Editing a minibinder against a DUF493 protein

The surface covered by this binder combined a helical stretch near the target's N-terminus with the strands around its C-terminus, offering exposed hydrophobic side chains, backbone hydrogen-bonding groups and several charges. The target was a DUF493 domain-containing protein from Geovibrionaceae, possibly just one domain of it, and the binder was a helical protein of 93 residues. All structures and binding effects here are model predictions, not experimental findings.

Target sequence: MSETMKELMEFPVIYTFKAMGTNDRKFVNDIKRVFDSKTIDSLIEKPSSKGTYISVSVTTEVADYEELQQIYMSIKNVAGLKYHL

Starting binder: SKEEEVKEFIQYLAQIANSAWEAKKKAEEEGEDPDDVLTFILIMADVDDEEVARLVKKLIEKVADLDIDEDSEEGFVEIVREVQREYQKLVLN

Predicted complex (target, then binder):
Amino acid sequence: MSETMKELMEFPVIYTFKAMGTNDRKFVNDIKRVFDSKTIDSLIEKPSSKGTYISVSVTTEVADYEELQQIYMSIKNVAGLKYHL
Amino acid sequence: SKEEEVKEFIQYLAQIANSAWEAKKKAEEEGEDPDDVLTFILIMADVDDEEVARLVKKLIEKVADLDIDEDSEEGFVEIVREVQREYQKLVLN
């Protein structure tokens, strides 16, 4: 995450994280586990058209830039991740 | 409200731009085709409105054209704010 994101964003913010990876239960559960300590406003799972991948979208309140960075770092470490927003 | 929706999407544009920048940088380091990675970012953004989707694509392309060096940070912020202003004009008439 670039330091420029801190300049472009205001906190606290309702933020939607999107992670796409291997379409299996382990990947989905590992993404959900990143948010174990948080209240989840929305969680959406959407398989790709051919089912090879799955997108997991998690909406939650993020209190500050440090928390945003910690969540992104945790998502990046999930096995099976291909891309994230 | 309309104002809340606009504010939320303005933040989302920054999120998309940052992800495109990081993804392009990683793709170049790992030898992956940057155009393929940026196409996935656009798909994941999942923008339904055709004119807004063109703005998001423009944002991603402008970020992808940035040189990754000491001056790119200022260029990145300006690109994001330019597209954010265009979005406001588009939806507020």
């Amino acid at each position: 995450m670039s330091e420029t994101m801190k300049e472009l964003m205001e906190f606290p913010v309702i933020y939607t994280f999107k992670a796409m990876g291997t379409n299996d239960r382990k990947f989905v559960n590992d993404i959900k586990r990143v948010f174990d300590s948080k209240t989840i406003d929305s969680l959406i799972e959407k398989p790709s058209s051919k089912g090879t991948y799955i997108s997991v979208s998690v909406t939650t309140e993020v209190a500050d830039y440090e928390e945003l960075q910690q969540i992104y770092m945790s998502i990046k470490n999930v096995a099976g991740l291909k891309y994230h927003l | 409200s309309k104002e809340e929706e606009v504010k939320e999407f303005i933040q989302y544009l920054a999120q998309i731009a940052n992800s495109a920048w990081e993804a392009k940088k990683k793709a170049e380091e790992e030898g992956e085709d940057p155009d393929d990675v940026l196409t996935f970012i656009l798909i994941m953004a999942d923008v339904d409105d055709e004119e807004v989707a063109r703005l998001v694509k423009k944002l991603i392309e402008k970020v992808a054209d940035l040189d990754i060096d000491e001056d790119s940070e200022e260029g990145f912020v300006e690109i994001v704010r330019e597209v954010q202003r265009e979005y406001q004009k588009l939806v507020l008439n």

At the outset, the binder's helix 1 ran from the target's M5 and M9 to its L85, helix 2 covered the target's M20 and Y83, and helix 4 lay against the target's T4 and L8. Each trial edited the working design, meaning the best one so far.

Trial 1 made the edit N18→R in helix 1, and the design ranked lower. The asparagine had rested against the target's M5. With arginine the complex could not be placed reliably, so its contacts offered no explanation. The edit was dropped.

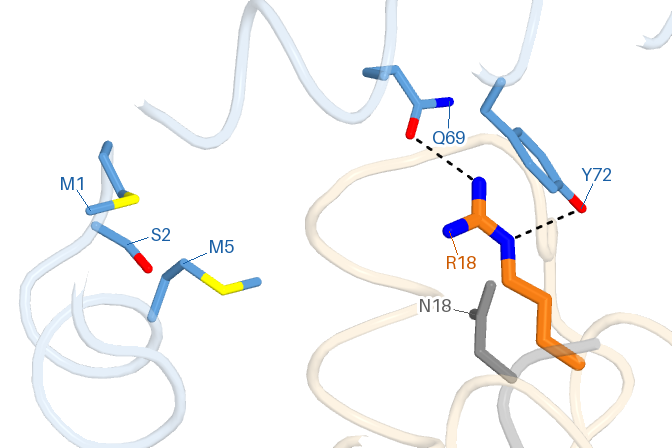
N18→R near the target's M5, Q69 and Y72, with the old side chain gray, the new one orange and target residues blue. Here and below, any dashes link polar atoms that lie close in one sampled model; the description keeps to bonds found in a majority of the models.

Trial 2 combined Q11→Y + N18→L in helix 1, and computed binding went down sharply. The original residues had touched the target's M9 and M5, respectively. Greasier side chains might seem to suit methionines, but no dependable binding arrangement emerged, and neither edit could be singled out. Both were discarded.

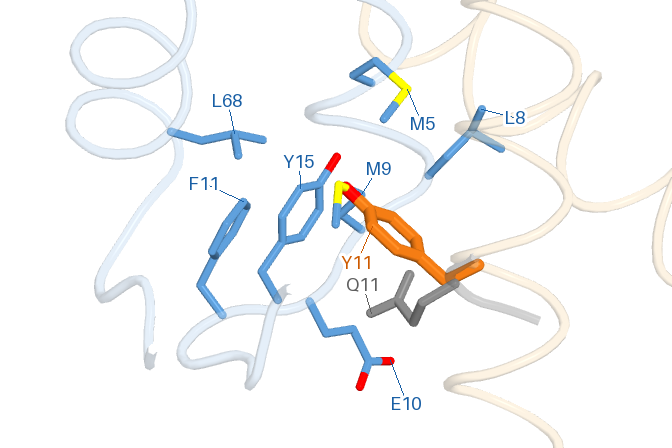
Q11→Y near the target's M9, E10 and Y15, with the variant laid onto the earlier design's pose.

With I10→R + D46→E in trial 3, predicted binding was essentially unchanged. In helix 1, R10 touched the target's L8 and hydrogen-bonded to its backbone, where isoleucine had made no lasting contact. In the loop after helix 2, the longer E46 formed salt bridges with the target's K18 and K46, which aspartate had only grazed. The binder's Y12 lost its contacts with the target's K18 and L85, perhaps offsetting these gains. Neither edit was kept.

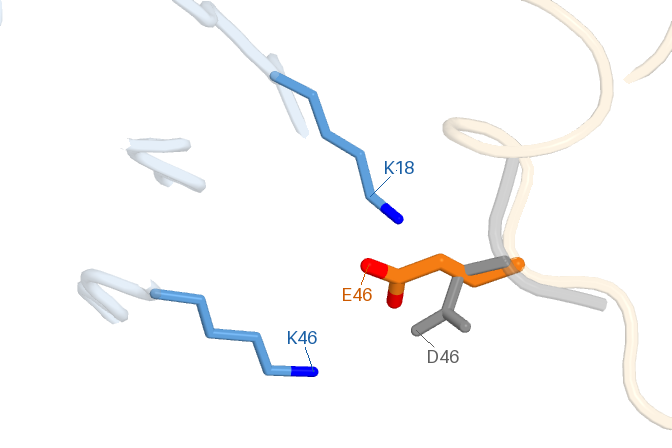
D46→E beside the target's K18 and K46.

Trial 4 tried I10→R + F76→L, and predicted binding was improved. R10 again engaged the target's L8. In helix 4, phenylalanine had leaned on the target's T4 and L8, whereas leucine only brushed M5, and the binder's nearby E73 gained a hydrogen bond to T4. The smaller residue may have let this region settle differently, although the credit could not be divided. Both edits entered the working design.

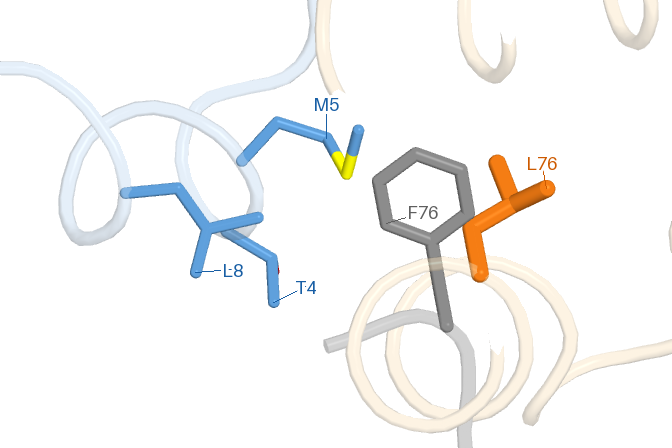
F76→L beside the target's T4, M5 and L8.

In trial 5, Q15→M + M44→L was predicted to impair binding. Methionine in helix 1 found hydrophobic partners in the target's M9, L68 and Y72, but could not reproduce glutamine's hydrogen bond to the backbone of T16. In helix 2, leucine kept most of M44's neighbors but lost the target's A19 and a backbone hydrogen bond to its K18. Those polar links may have mattered more than the added packing. The pair was set aside.

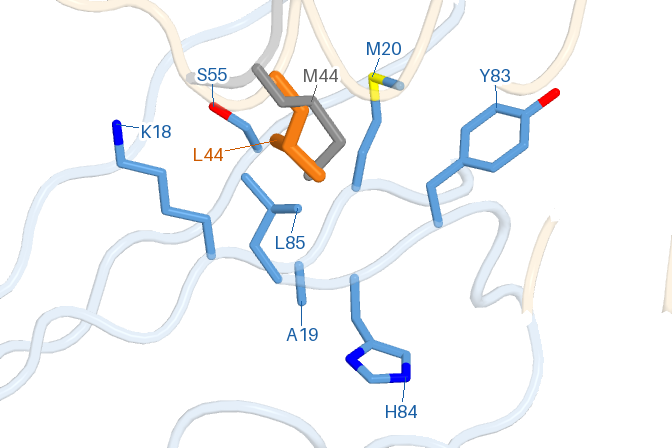
M44→L among the target's K18, A19, M20, Y83, H84 and L85.

Trial 6 made the single edit Q11→T, and computed binding went up. Threonine preserved glutamine's contact with the target's M9 and its hydrogen bond to the backbone of E10, while adding a contact with V13. The binder's R10 also gained a salt bridge to the target's E10. A compact side chain bearing both a hydroxyl and a methyl plausibly suited this mixed patch. The edit was kept, even though the binder's Q15 lost its bond to the target's T16.

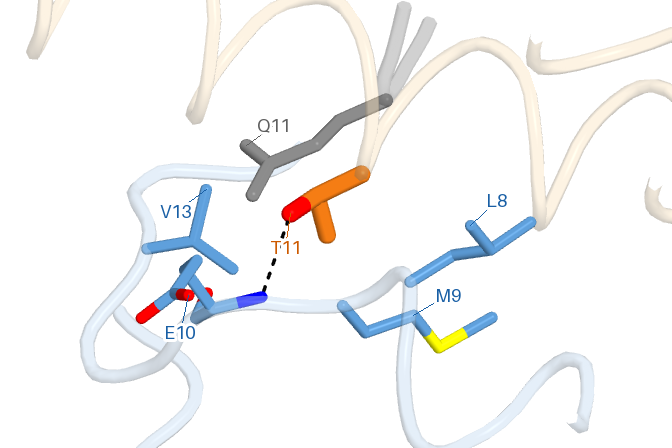
Q11→T near the target's M9, E10 and V13.

E8→G + D46→F, in trial 7, was predicted to be severely damaging. The binder's E8 had touched the target's V13, and D46 had sat just within reach of its K18. The new complex was too uncertain to interpret. Glycine may have loosened helix 1, or phenylalanine may have been ill suited to the nearby lysines. Neither was retained.

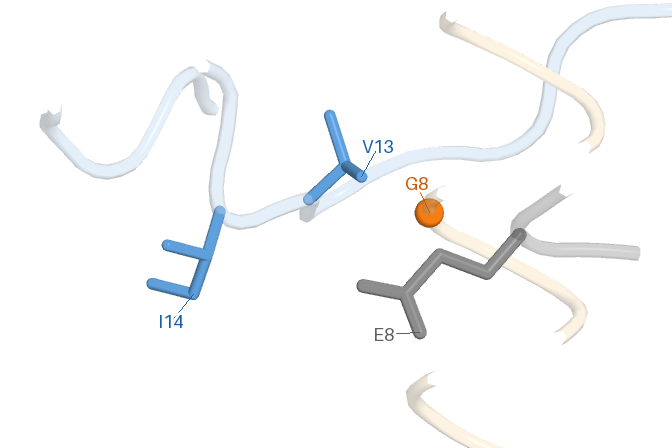
E8→G near the target's V13 and I14.

Trial 8 tested R10→H, and the design ranked far lower. Histidine still touched the target's L8, but lost both the hydrogen bond to its backbone and the salt bridge with E10. Because this edit came alone, it suggested that arginine's reach and positive charge mattered, neither being supplied by a short, mostly neutral histidine. R10 stayed.

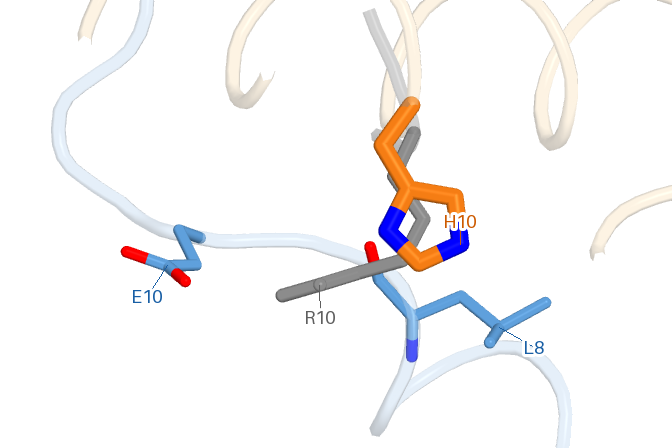
R10→H beside the target's L8 and E10.

After N18→Y + M44→N in trial 9, predicted binding was greatly reduced. The binder's N18 had been only marginally involved, but M44 had nestled among the target's K18, M20, Y83, H84 and L85. A short polar asparagine would probably fill that site poorly, though the tyrosine could also have been responsible, and no trustworthy structure resulted. The working design stood.

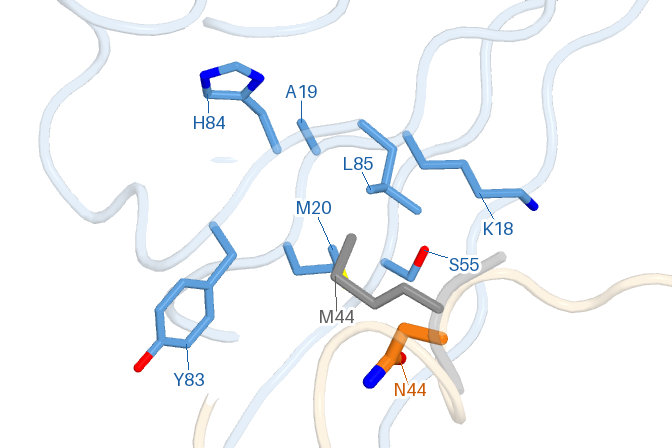
M44→N near the target's K18, M20, Y83 and L85.

Trial 10 paired N18→R + S19→G in helix 1, which was predicted to be advantageous. Arginine lay against the target's Y72, a ring well suited to its long chain and flat charged tip. Glycine largely gave up serine's contact with the target's H84, and the binder's Q15 regained its hold on T16 and L85. Since N18→R had ranked lower in trial 1, its effect seemed to depend on the glycine, the intervening edits, or both. The pair was carried forward.

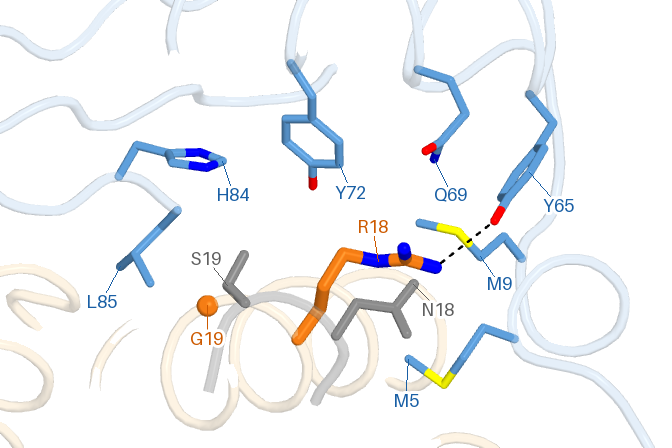
N18→R + S19→G near the target's Y72, H84 and L85.

In trial 11, K26→Q + V37→A was predicted to improve binding. In helix 1, lysine had hydrogen-bonded to the backbone of the target's L81 and K82, and glutamine kept only the K82 bond. In helix 2, alanine touched the target's Y83 as valine had. The binder's D46 gained a salt bridge to the target's K46, but the contacts did not clearly explain the result. Removing a positive charge beside K82 may have helped. Both edits were adopted.

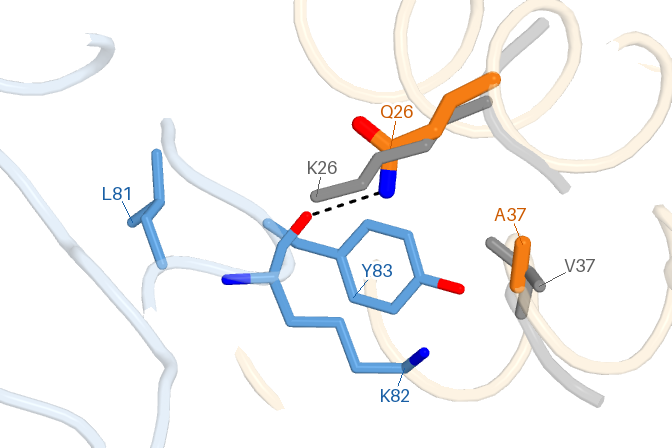
K26→Q + V37→A beside the target's L81, K82 and Y83.

Computed binding went down steeply with I41→V + V80→E in trial 12. The binder's I41, in helix 2, had contacted the target's Y83 and L85, while V80, in helix 4, had met its L8. The variant's placement was uncertain, but trimming one hydrophobic contact and putting a charge into another could each have been costly. Both were rejected.

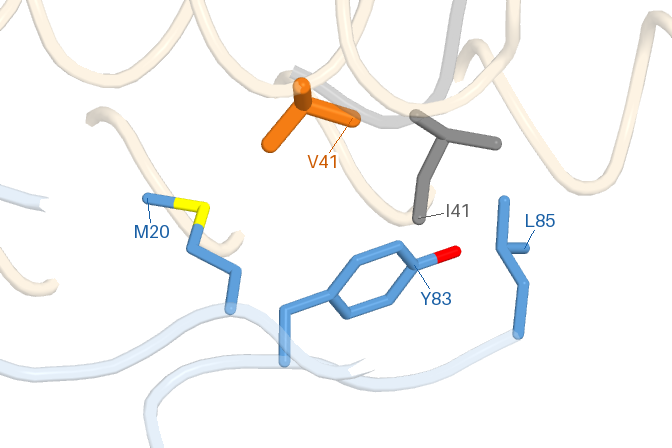
I41→V near the target's M20, Y83 and L85.

Trial 13 applied D46→E alone and left predicted binding about the same. Glutamate bridged to the target's K18 as well as K46, while the binder's M44 lost touch with the target's A19. An additional salt bridge may be worth little where water competes for the charges. D46 remained.

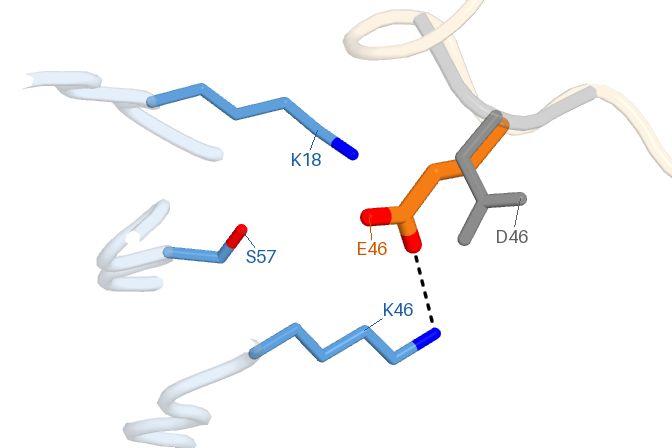
D46→E near the target's K18, K46 and S57.

Trial 14 introduced F40→V + I43→D in helix 2, a pair predicted to be tolerated. Valine still met the target's M20 and Y83 but no longer reached Y53, and neither residue at position 43 made a stable contact. The aromatic ring thus appeared dispensable in this combination. With no gain, the edits were not kept.

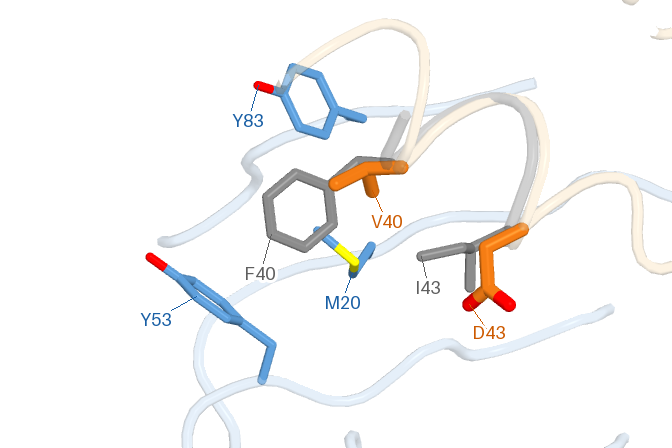
F40→V + I43→D near the target's M20, Y53 and Y83.

E4→R, in trial 15, left computed binding essentially level. Neither side chain at this early position in helix 1 engaged the target consistently, which probably explains why reversing the charge mattered so little. E4 was retained.

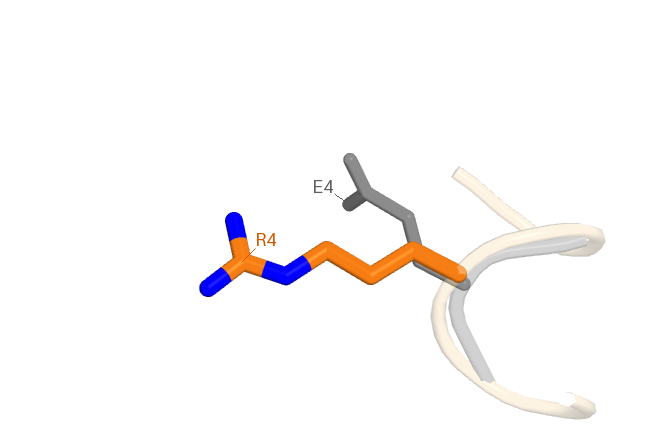
E4→R, with no target residue close enough to be drawn.

Trial 16 made V47→P + E78→R, and the design ranked about the same. Neither position, one in the loop after helix 2 and the other in helix 4, held a contact with the target before or after. The binder's D46 lost its salt bridge without evident cost. The working design was left as it was.

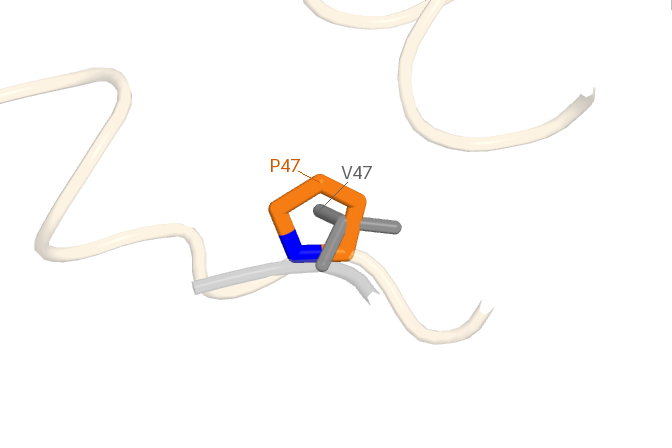
V47→P, with no target residue close enough to be drawn.

The best design overall was the one from trial 11, carrying I10→R + Q11→T + N18→R + S19→G + K26→Q + V37→A + F76→L. It ranked far higher than the start, and its interface was predicted with confidence.

Final binder: SKEEEVKEFRTYLAQIARGAWEAKKQAEEEGEDPDDALTFILIMADVDDEEVARLVKKLIEKVADLDIDEDSEEGLVEIVREVQREYQKLVLN

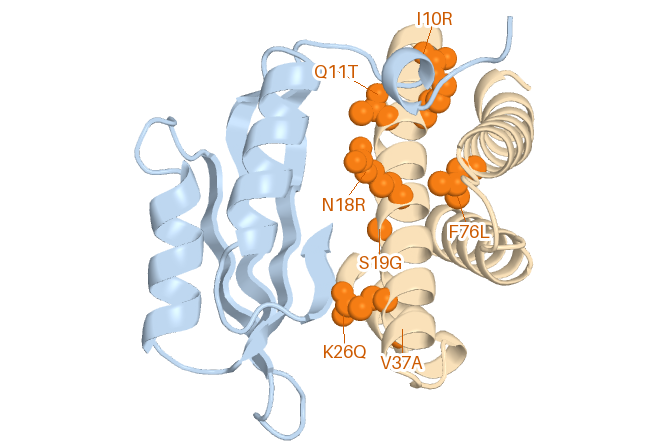
The whole final complex, with the target pale blue, the binder pale orange and side chains that differ from the start as orange spheres.

For this target, the predictions favored two hydrophobic patches supported by polar links to the backbone. The binder's M44 and I41 covered the patch formed by the target's M20, Y83 and L85, with either phenylalanine or valine tolerated at position 40. The binder's A14, V77 and V80 covered the target's L8. Between these patches, the clearest preferences were for a long, positive arginine at binder position 10 and a compact threonine at 11. Glutamine at 15 supplied a backbone hydrogen bond, and position 46 accepted either acid opposite the target's lysines. R18 with G19, Q26 with A37, and L76 with R10 were favored as pairs.

The predictions argued most directly against histidine at binder position 10. They also suggested avoiding replacements for M44, a charge at 80, a smaller residue at 41, glycine at 8 and aromatics at 11, 18 or 46, although each of those warnings came from a paired edit. Extra salt bridges at position 46 and changes away from the interface brought no predicted benefit.